# Designing a minibinder for a Eubacteriales helix-turn-helix transcriptional regulator

Target sequence: MALKDRIKEERVKLNLNQVELAKIFNVTKQTVSNWESGNRIPDTLMLTKLADFFNISVDSLLGRPSLDRKDSNDKFIDELDSPDDIKELIKVFMSLDEESKEKMLKIAQVFIDEEKQNK

Starting binder: PSALYETFARGLNGDVSAETAAHLSLISKILADVLEEQGAPESTIRLARRFERRYKQLAMVQQVKEENQ

The two are predicted to dock like this:
């Protein structure tokens, strides 16, 4: 898959239109359109920013084959849509010592209360 | 903790504000930082870091949606 196709694929996965993606990166819609048509190639710094935002490696963004590596340096994002993954995260949170857990619960409750107030 | 679970689940579905998504990212970051300091297994730290990154991404998406509306 070519870079132009990878950029479009990742944008659509996030339910973003070209104007919205352009705003995130402080570029024009025309710039995003040119990236996705293959008329322009993002420079090295922009490629890094795109890869970081999409939570994929630069190699994956460029359409290069992903090398299977066991180390943790590669930024592969597993799909996190599973309720089991959230349950596991909560289980990990609840396993902290009481001081850490109490502190984090206070922070979490403030955020939950703010969400309810804003809606 | 069921309220915490519900908020995290709504966040993944895009049912939260950009501010709430950013807070979920921060909570995940703090959890990962604490786990790393305590020497927790790498797989456990990696789980928390993945949620940190996912909610940071969702916060940026939601912020731009709110600005367009």

All structures and binding outcomes here are computed, and none has been checked by experiment.

## The binder's third helix and the target's N-terminal region

What happens when the binder takes Ile30 to Val, Val61 to Ala and Lys65 to Asn? Ile30 rests on the target's Met104, and Val61 on its Leu14, Leu16 and Phe53. Lys65 forms a salt bridge with target Glu20 and a hydrogen bond to the Asn15 backbone.

Predicted affinity decreases sharply, and no reliable complex emerges. Each swap shortens a contacting side chain, so lost packing and charge pairing may both contribute. The starting design remains the current lead, the base for each round until another surpasses it.

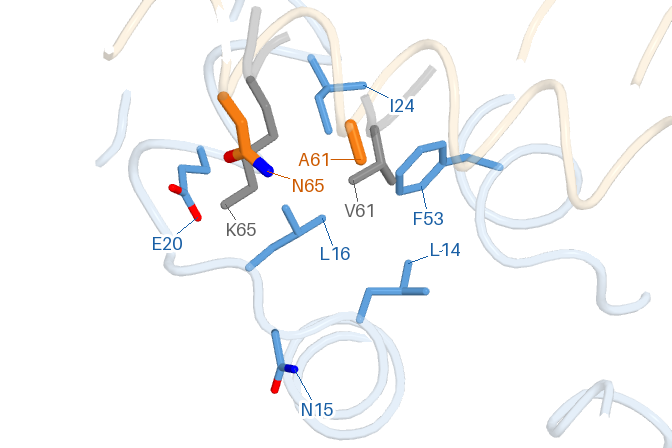
Val61 to Ala and Lys65 to Asn near target Leu14, Leu16, Glu20 and Phe53, with old side chains gray, new ones orange and target residues blue. The close-ups each come from a single predicted structure, whose polar contacts are dashed; the text goes by what most predictions agree on, which may be fewer bonds.

How do Leu4 to Tyr, His23 to Asn and Lys65 to Glu fare? Leu4 touches the target's Ile90 and Phe93, His23 lies against its Phe111, and Lys65 pairs with its Glu20.

This round is predicted to weaken binding and is dropped. Tyr4 shifts to target Leu105, while Asn23 and Glu65 have no lasting partners. Placing an acid near the target's Glu20 is one plausible cause.

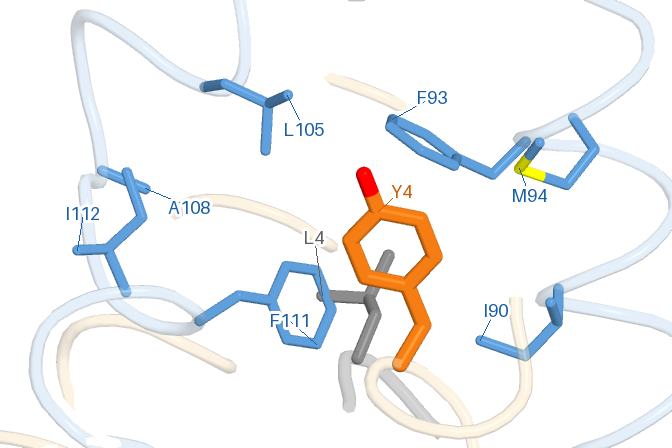
Leu4 to Tyr, with target Ile90, Phe93 and Leu105.

What about Arg50 to Asn, Val61 to Trp and Asn68 to Lys? Arg50 grazes the target's Leu80, Val61 sits in the patch around its Leu16, and Asn68 hydrogen-bonds to its Glu20 and Lys23.

A large predicted loss follows, with no dependable binding arrangement, and the swaps are discarded. Tryptophan may crowd the patch and Lys68 may repel target Lys23, but there is no trustworthy structure to check.

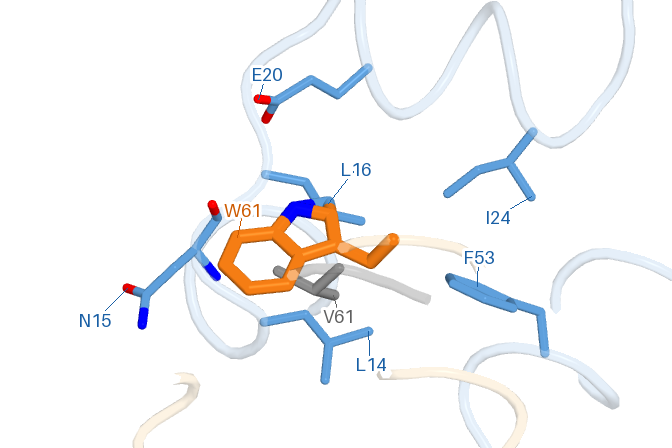
Val61 to Trp, with target Leu14, Leu16 and Phe53.

## Around the target's C-terminal helix

Does anything change with Leu4 to Trp, Glu19 to Asn and Ile30 to Leu? Leu4 meets the target's Ile90 and Phe93, Glu19 lies near its like-charged Glu114, and Ile30 covers its Met104.

Predicted binding is essentially unchanged, so the current lead stays. Trp4 moves to target Leu105, Asn19 makes no stable contact, and Leu30 reaches both Met104 and Ile107. Easing the repulsion either matters little or is offset by the other swaps.

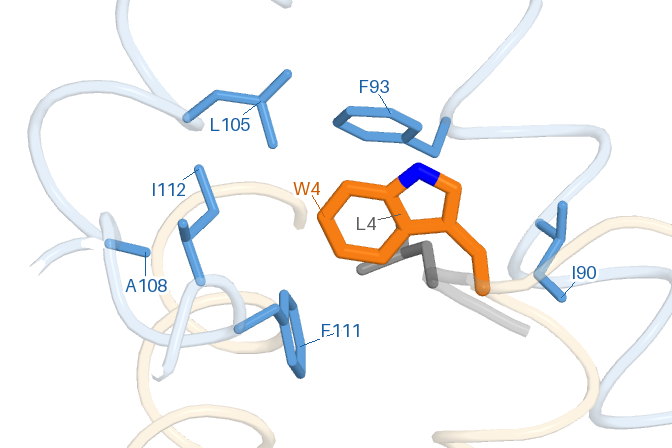
Leu4 to Trp, with target Ile90, Phe93 and Leu105.

What comes of Glu19 to Ser, Phe51 to Leu and Val64 to His? Glu19 neighbors the target's Glu114, Phe51 spans its Asp85, Ile86 and Leu89, and Val64 nestles against its Glu20, Lys23 and Ile24.

The set is predicted to impair binding severely and is abandoned. No credible complex forms, so any reason is tentative: leucine may underfill the space at 51, or histidine may fit poorly at 64.

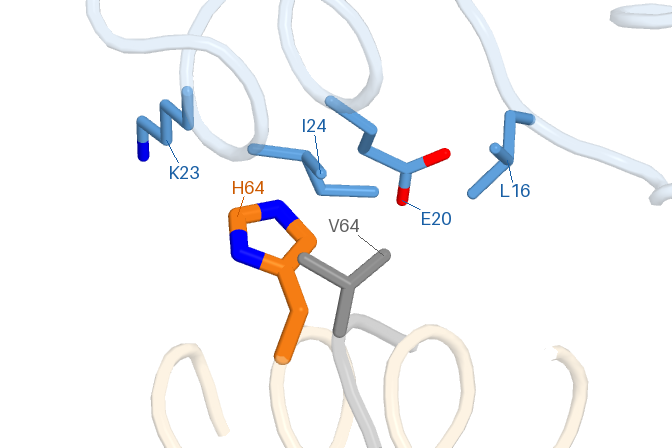
Val64 to His, with target Glu20, Lys23 and Ile24.

And His23 to Phe, Glu42 to His and Arg50 to Met? His23 contacts the target's Phe111, Glu42 has no regular partner, and Arg50 just brushes target Leu80.

Predicted affinity holds about level, and the swaps are not kept. Phe23 spreads over the target's Ala108, Phe111 and Ile112, Met50 meets its Phe76 and Leu80, and His42 stays unengaged. However, binder Ile27 loses target Phe111 and binder Leu47 loses Leu89, so the new packing may merely replace the old.

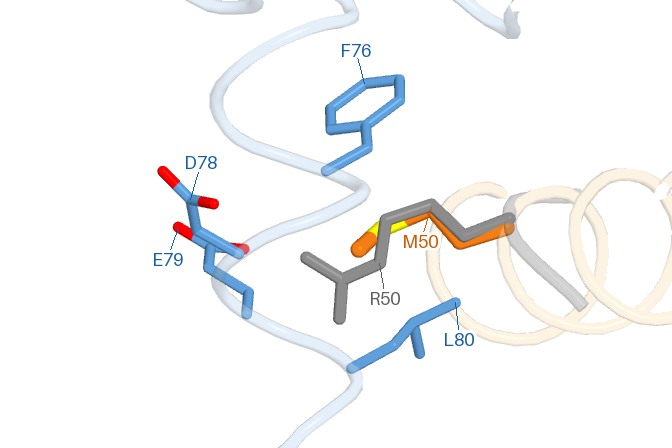
Arg50 to Met, with target Phe76 and Leu80.

## Polar contacts at the edges

What is the effect of Ala3 to Glu with Gln57 to Thr? Ala3 scarcely reaches the target's Ile112. Gln57 leans on its Leu14 and Phe53 and hydrogen-bonds to the Phe53 backbone.

The pair is predicted to improve binding, and this design becomes the current lead. Glu3 lies against target Ile112 and forms a salt bridge with Lys116. Thr57 keeps glutamine's contacts and adds a hydrogen bond to target Asn55, which binder Arg53 gives up. Nearby, binder Arg50 pairs with target Asp81. Either swap could account for the gain.

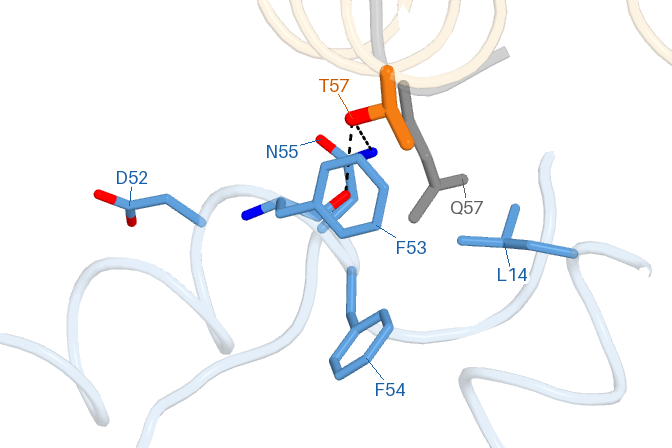
Gln57 to Thr, with target Leu14, Phe53 and Asn55.

Where do Glu3 to Ala and His23 to Lys take the design? Glu3 engages the target's Ile112 and Lys116, while His23 rests on its Phe111.

Predicted affinity decreases, so the current lead stands. Ala3 still touches Ile112 but cannot pair with Lys116. Lys23 keeps Phe111 and gains a salt bridge to target Glu114, which apparently does not compensate. This suggests a useful role for Glu3 without isolating it.

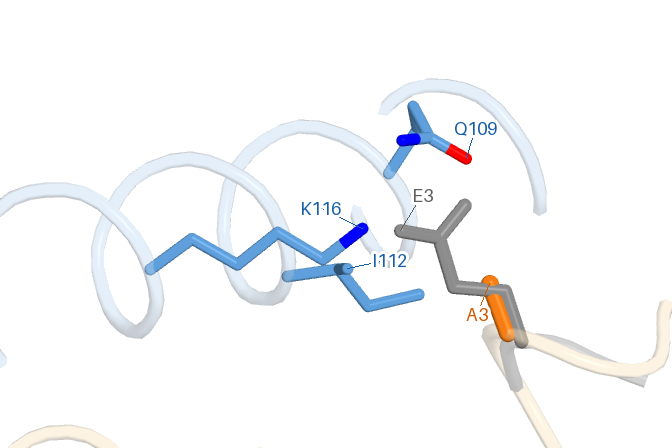
Glu3 to Ala, with target Ile112 and Lys116.

## The hydrophobic center

How does the interface respond to Tyr5 to Leu, Gly11 to Ala and Phe51 to Leu? Tyr5 covers the target's Ile86, Lys87 and Ile90, Gly11 has no steady partner, and Phe51 touches target Asp81, Asp85, Ile86 and Leu89.

These swaps are predicted to diminish binding and are set aside. Leu5 retains only Ile86, Leu51 only Leu89, and Ala11 adds no contact. The smaller side chains probably leave uncovered some surface that the aromatic rings bury.

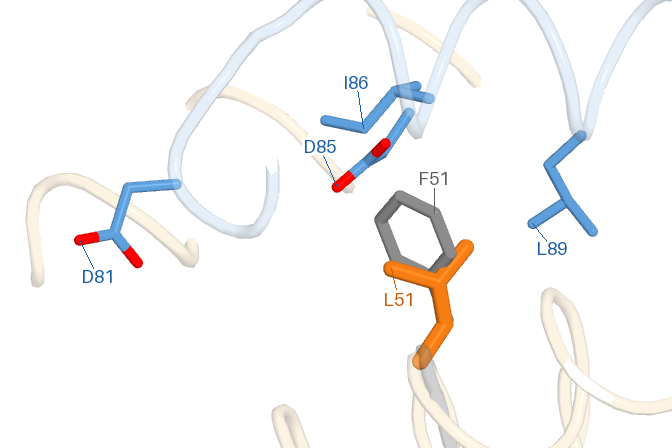
Phe51 to Leu, with target Asp81, Asp85, Ile86 and Leu89.

What do Leu12 to Ile, Leu31 to Phe and Asn68 to Val bring? Leu12 meets the target's Asp81 and Ile86. Leu31 sits among its Leu89, Val92, Phe93, Leu96 and Met104, and Asn68 bonds to its Glu20 and Lys23.

They bring a steep predicted loss and go no further. Ile12 keeps the same partners, Phe31 loses Val92, and Val68 cannot make asparagine's side-chain hydrogen bonds. Binder Leu4 also loses target Phe93, perhaps because the ring at 31 disturbs the packing.

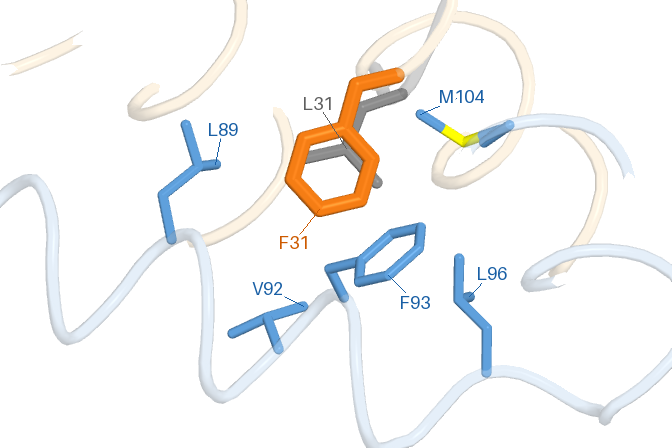
Leu31 to Phe, with target Leu89, Val92, Phe93, Leu96 and Met104.

What follows from His23 to Arg, Ile27 to Phe and Thr57 to Gln? His23 touches the target's Phe111, and Ile27 its Phe93, Ala108 and Phe111. Thr57 packs against target Leu14 and Phe53, with hydrogen bonds to Asn55 and the Phe53 backbone.

The combination is predicted to strengthen binding and takes over as the current lead. Arg23 adds target Val110, Phe27 adds Met104, and Gln57 gives up the Asn55 bond. Binder Leu4, Thr7 and Leu24 now also reach target Phe111. Fuller packing around that ring is a likely explanation, though no swap is tested alone.

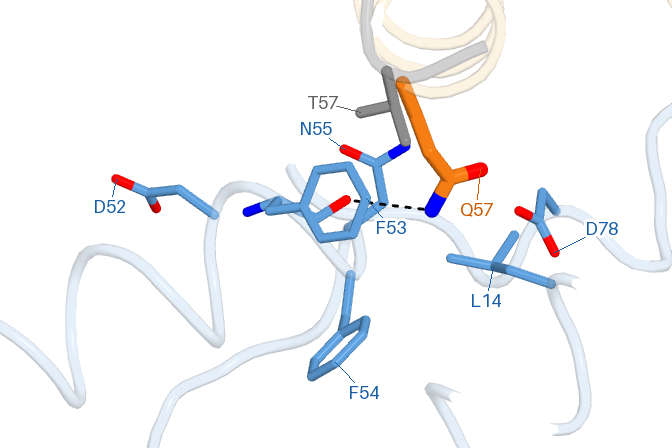
Thr57 to Gln, with target Leu14, Phe53 and Asn55.

How does the design do with Phe8 to Leu, Arg23 to Ala and Gln57 to Thr? Phe8 lies on the target's Ile86 and Leu89, Arg23 on its Val110 and Phe111, and Gln57 on its Leu14 and Phe53.

Predicted affinity increases, and all three swaps enter the current lead. Leu8 adds target Ile90, which binder Leu4 releases. Ala23 still touches Phe111, and Thr57 restores the Asn55 bond. Leucine may fit this surface better than a rigid ring, and a long side chain at 23 seems dispensable. Since both directions at 57 accompany gains, that position's contribution is unclear.

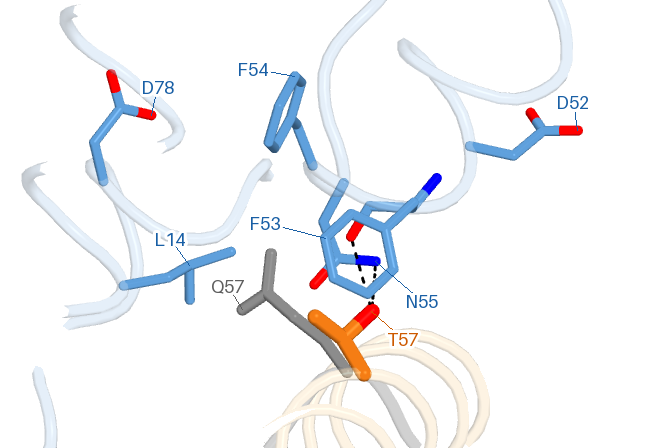
Gln57 to Thr, with target Leu14, Phe53 and Asn55.

What results from Glu3 to His, Ser28 to Ile and Arg53 to Tyr? Glu3 pairs with the target's Lys116 and touches its Ile112. Ser28 only skims target Leu89, as Arg53 does Asn55.

The round is predicted to weaken binding greatly and is not retained. His3 touches Ile112 and Lys116 without a salt bridge, and Tyr53 remains marginal. Ile28 meets Leu89, but binder Leu8 loses it, and Thr57 loses its Asn55 bond. The missing charge pair and crowding near Leu89 could both matter.

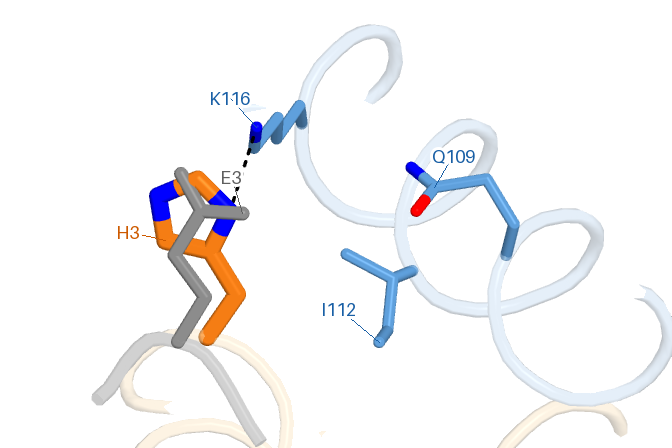
Glu3 to His, with target Ile112 and Lys116.

What if the swaps are Leu24 to Ile, Phe27 to Ile and Ser43 to Arg? Leu24 rests on the target's Phe111, Phe27 spans its Phe93, Met104, Ala108 and Phe111, and Ser43 has no consistent contact.

Predicted affinity falls a long way, leaving the current lead in place. Ile24 turns to target Ile86, Ile27 only grazes Met104 and Ile112, and Arg43 hardly reaches Leu80. The cluster around Phe111 seems to come apart. Isoleucine packs well at 27 in earlier designs, so the surrounding swaps probably matter too.

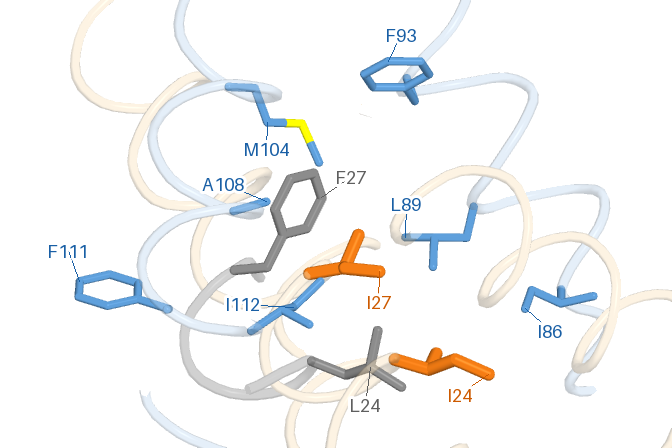
Phe27 to Ile and Leu24 to Ile, with target Ile86, Phe93, Met104 and Phe111.

## Contacts along the binder's loop and neighboring helices

How do Ser43 to Asp, Phe51 to Leu and Met60 to Ile play out? Ser43 has no settled partner, Phe51 covers the target's Leu80, Asp85, Ile86 and Leu89, and Met60 lies on its Phe53.

The trio is predicted to impair binding and is left behind. Asp43 stays unengaged, and Leu51 touches just Asp81 and Leu89. Ile60 adds target Ile24, but binder Val61 loses Phe53 and Val64 loses Lys23. Reduced coverage at 51 is again a reasonable suspect.

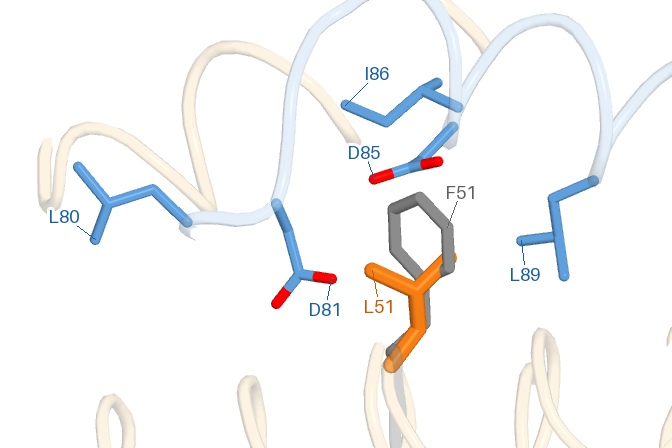
Phe51 to Leu, with target Leu80, Asp81, Asp85, Ile86 and Leu89.

What do Ser17 to Tyr and Lys65 to His do? Ser17, in a binder loop, hydrogen-bonds to the target's Glu115 through both side chain and backbone. Lys65 holds target Glu20 and the Asn15 backbone.

They are predicted to diminish binding substantially, and neither is kept. Tyr17 reaches target Asn118 but holds Glu115 only by its backbone. His65 stays with Asn15 and loses Glu20. The new contacts appear to be poor substitutes for bonds to these glutamates.

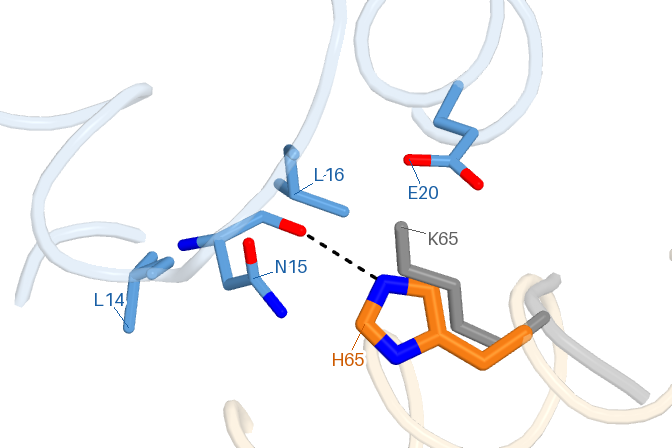
Lys65 to His, with target Asn15 and Glu20.

What is the result of Ile30 to Val with Leu31 to Phe? Ile30 contacts the target's Met104, and Leu31 its Leu89, Phe93 and Leu96.

The result is a heavy predicted loss, so the current lead is unchanged. Val30 moves to target Ile107, while Phe31 adds Val92 and Met104. Elsewhere, binder Leu8 loses target Leu89, Ser17 loses its backbone bond to Glu115, and Gln38 trades Asp97 for Ser100. The bulkier ring may gain its contacts by pushing the helices out of position.

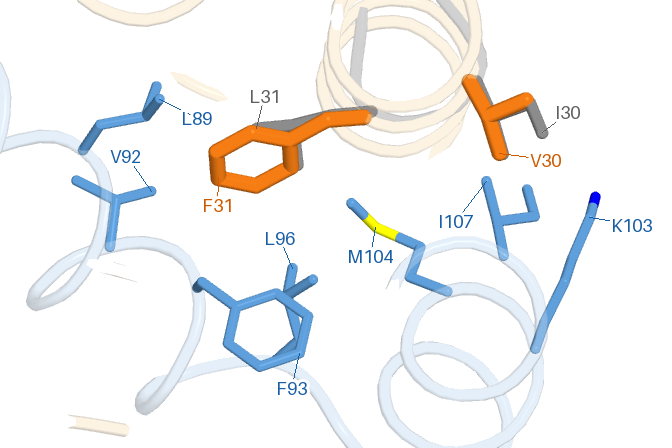
Leu31 to Phe and Ile30 to Val, with target Leu89, Val92, Phe93, Met104 and Ile107.

## What the target favors

The best design carries Ala3 to Glu, Phe8 to Leu, His23 to Ala, Ile27 to Phe and Gln57 to Thr. It is predicted to bind far better than the starting design, with a confidently modelled interface.

Final binder: PSELYETLARGLNGDVSAETAAALSLFSKILADVLEEQGAPESTIRLARRFERRYKTLAMVQQVKEENQ

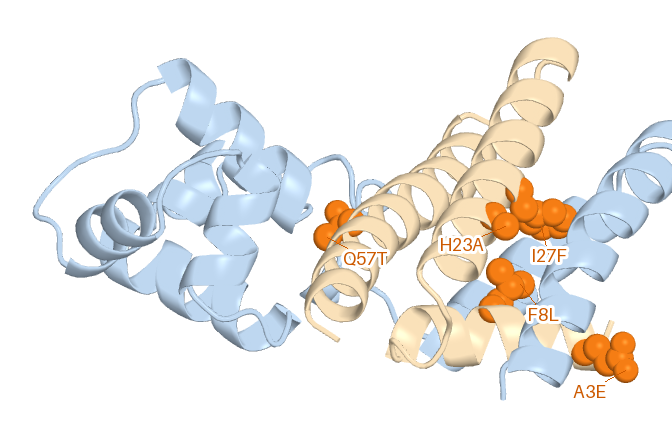
The final complex, with the target pale blue, the binder pale orange and side chains that differ from the start as orange spheres.

Because the swaps come in groups, preferences at single positions are inferences. The predictions favor a well-fitted hydrophobic center on the binder: Leu8 and Leu31 around the target's Leu89, aromatic Tyr5 and Phe51 by its Ile86, and Phe27 between its Phe93, Met104 and Phe111. Alanine suffices at 23, and 30 appears to suit isoleucine or leucine. Against the target's Leu14, Leu16, Ile24 and Phe53, the favored binder residues are compact valines at 61 and 64, alongside threonine or glutamine at 57.

At the edges, the predictions favor complementary polar groups: binder Glu3 for target Lys116, Ser17 for Glu115, Lys65 for Glu20, and Asn68 for Glu20 and Lys23. They argue against removing these partners, shrinking Phe51 to leucine or Ile30 to valine, enlarging Leu31 to phenylalanine, or greatly changing the size of Val61.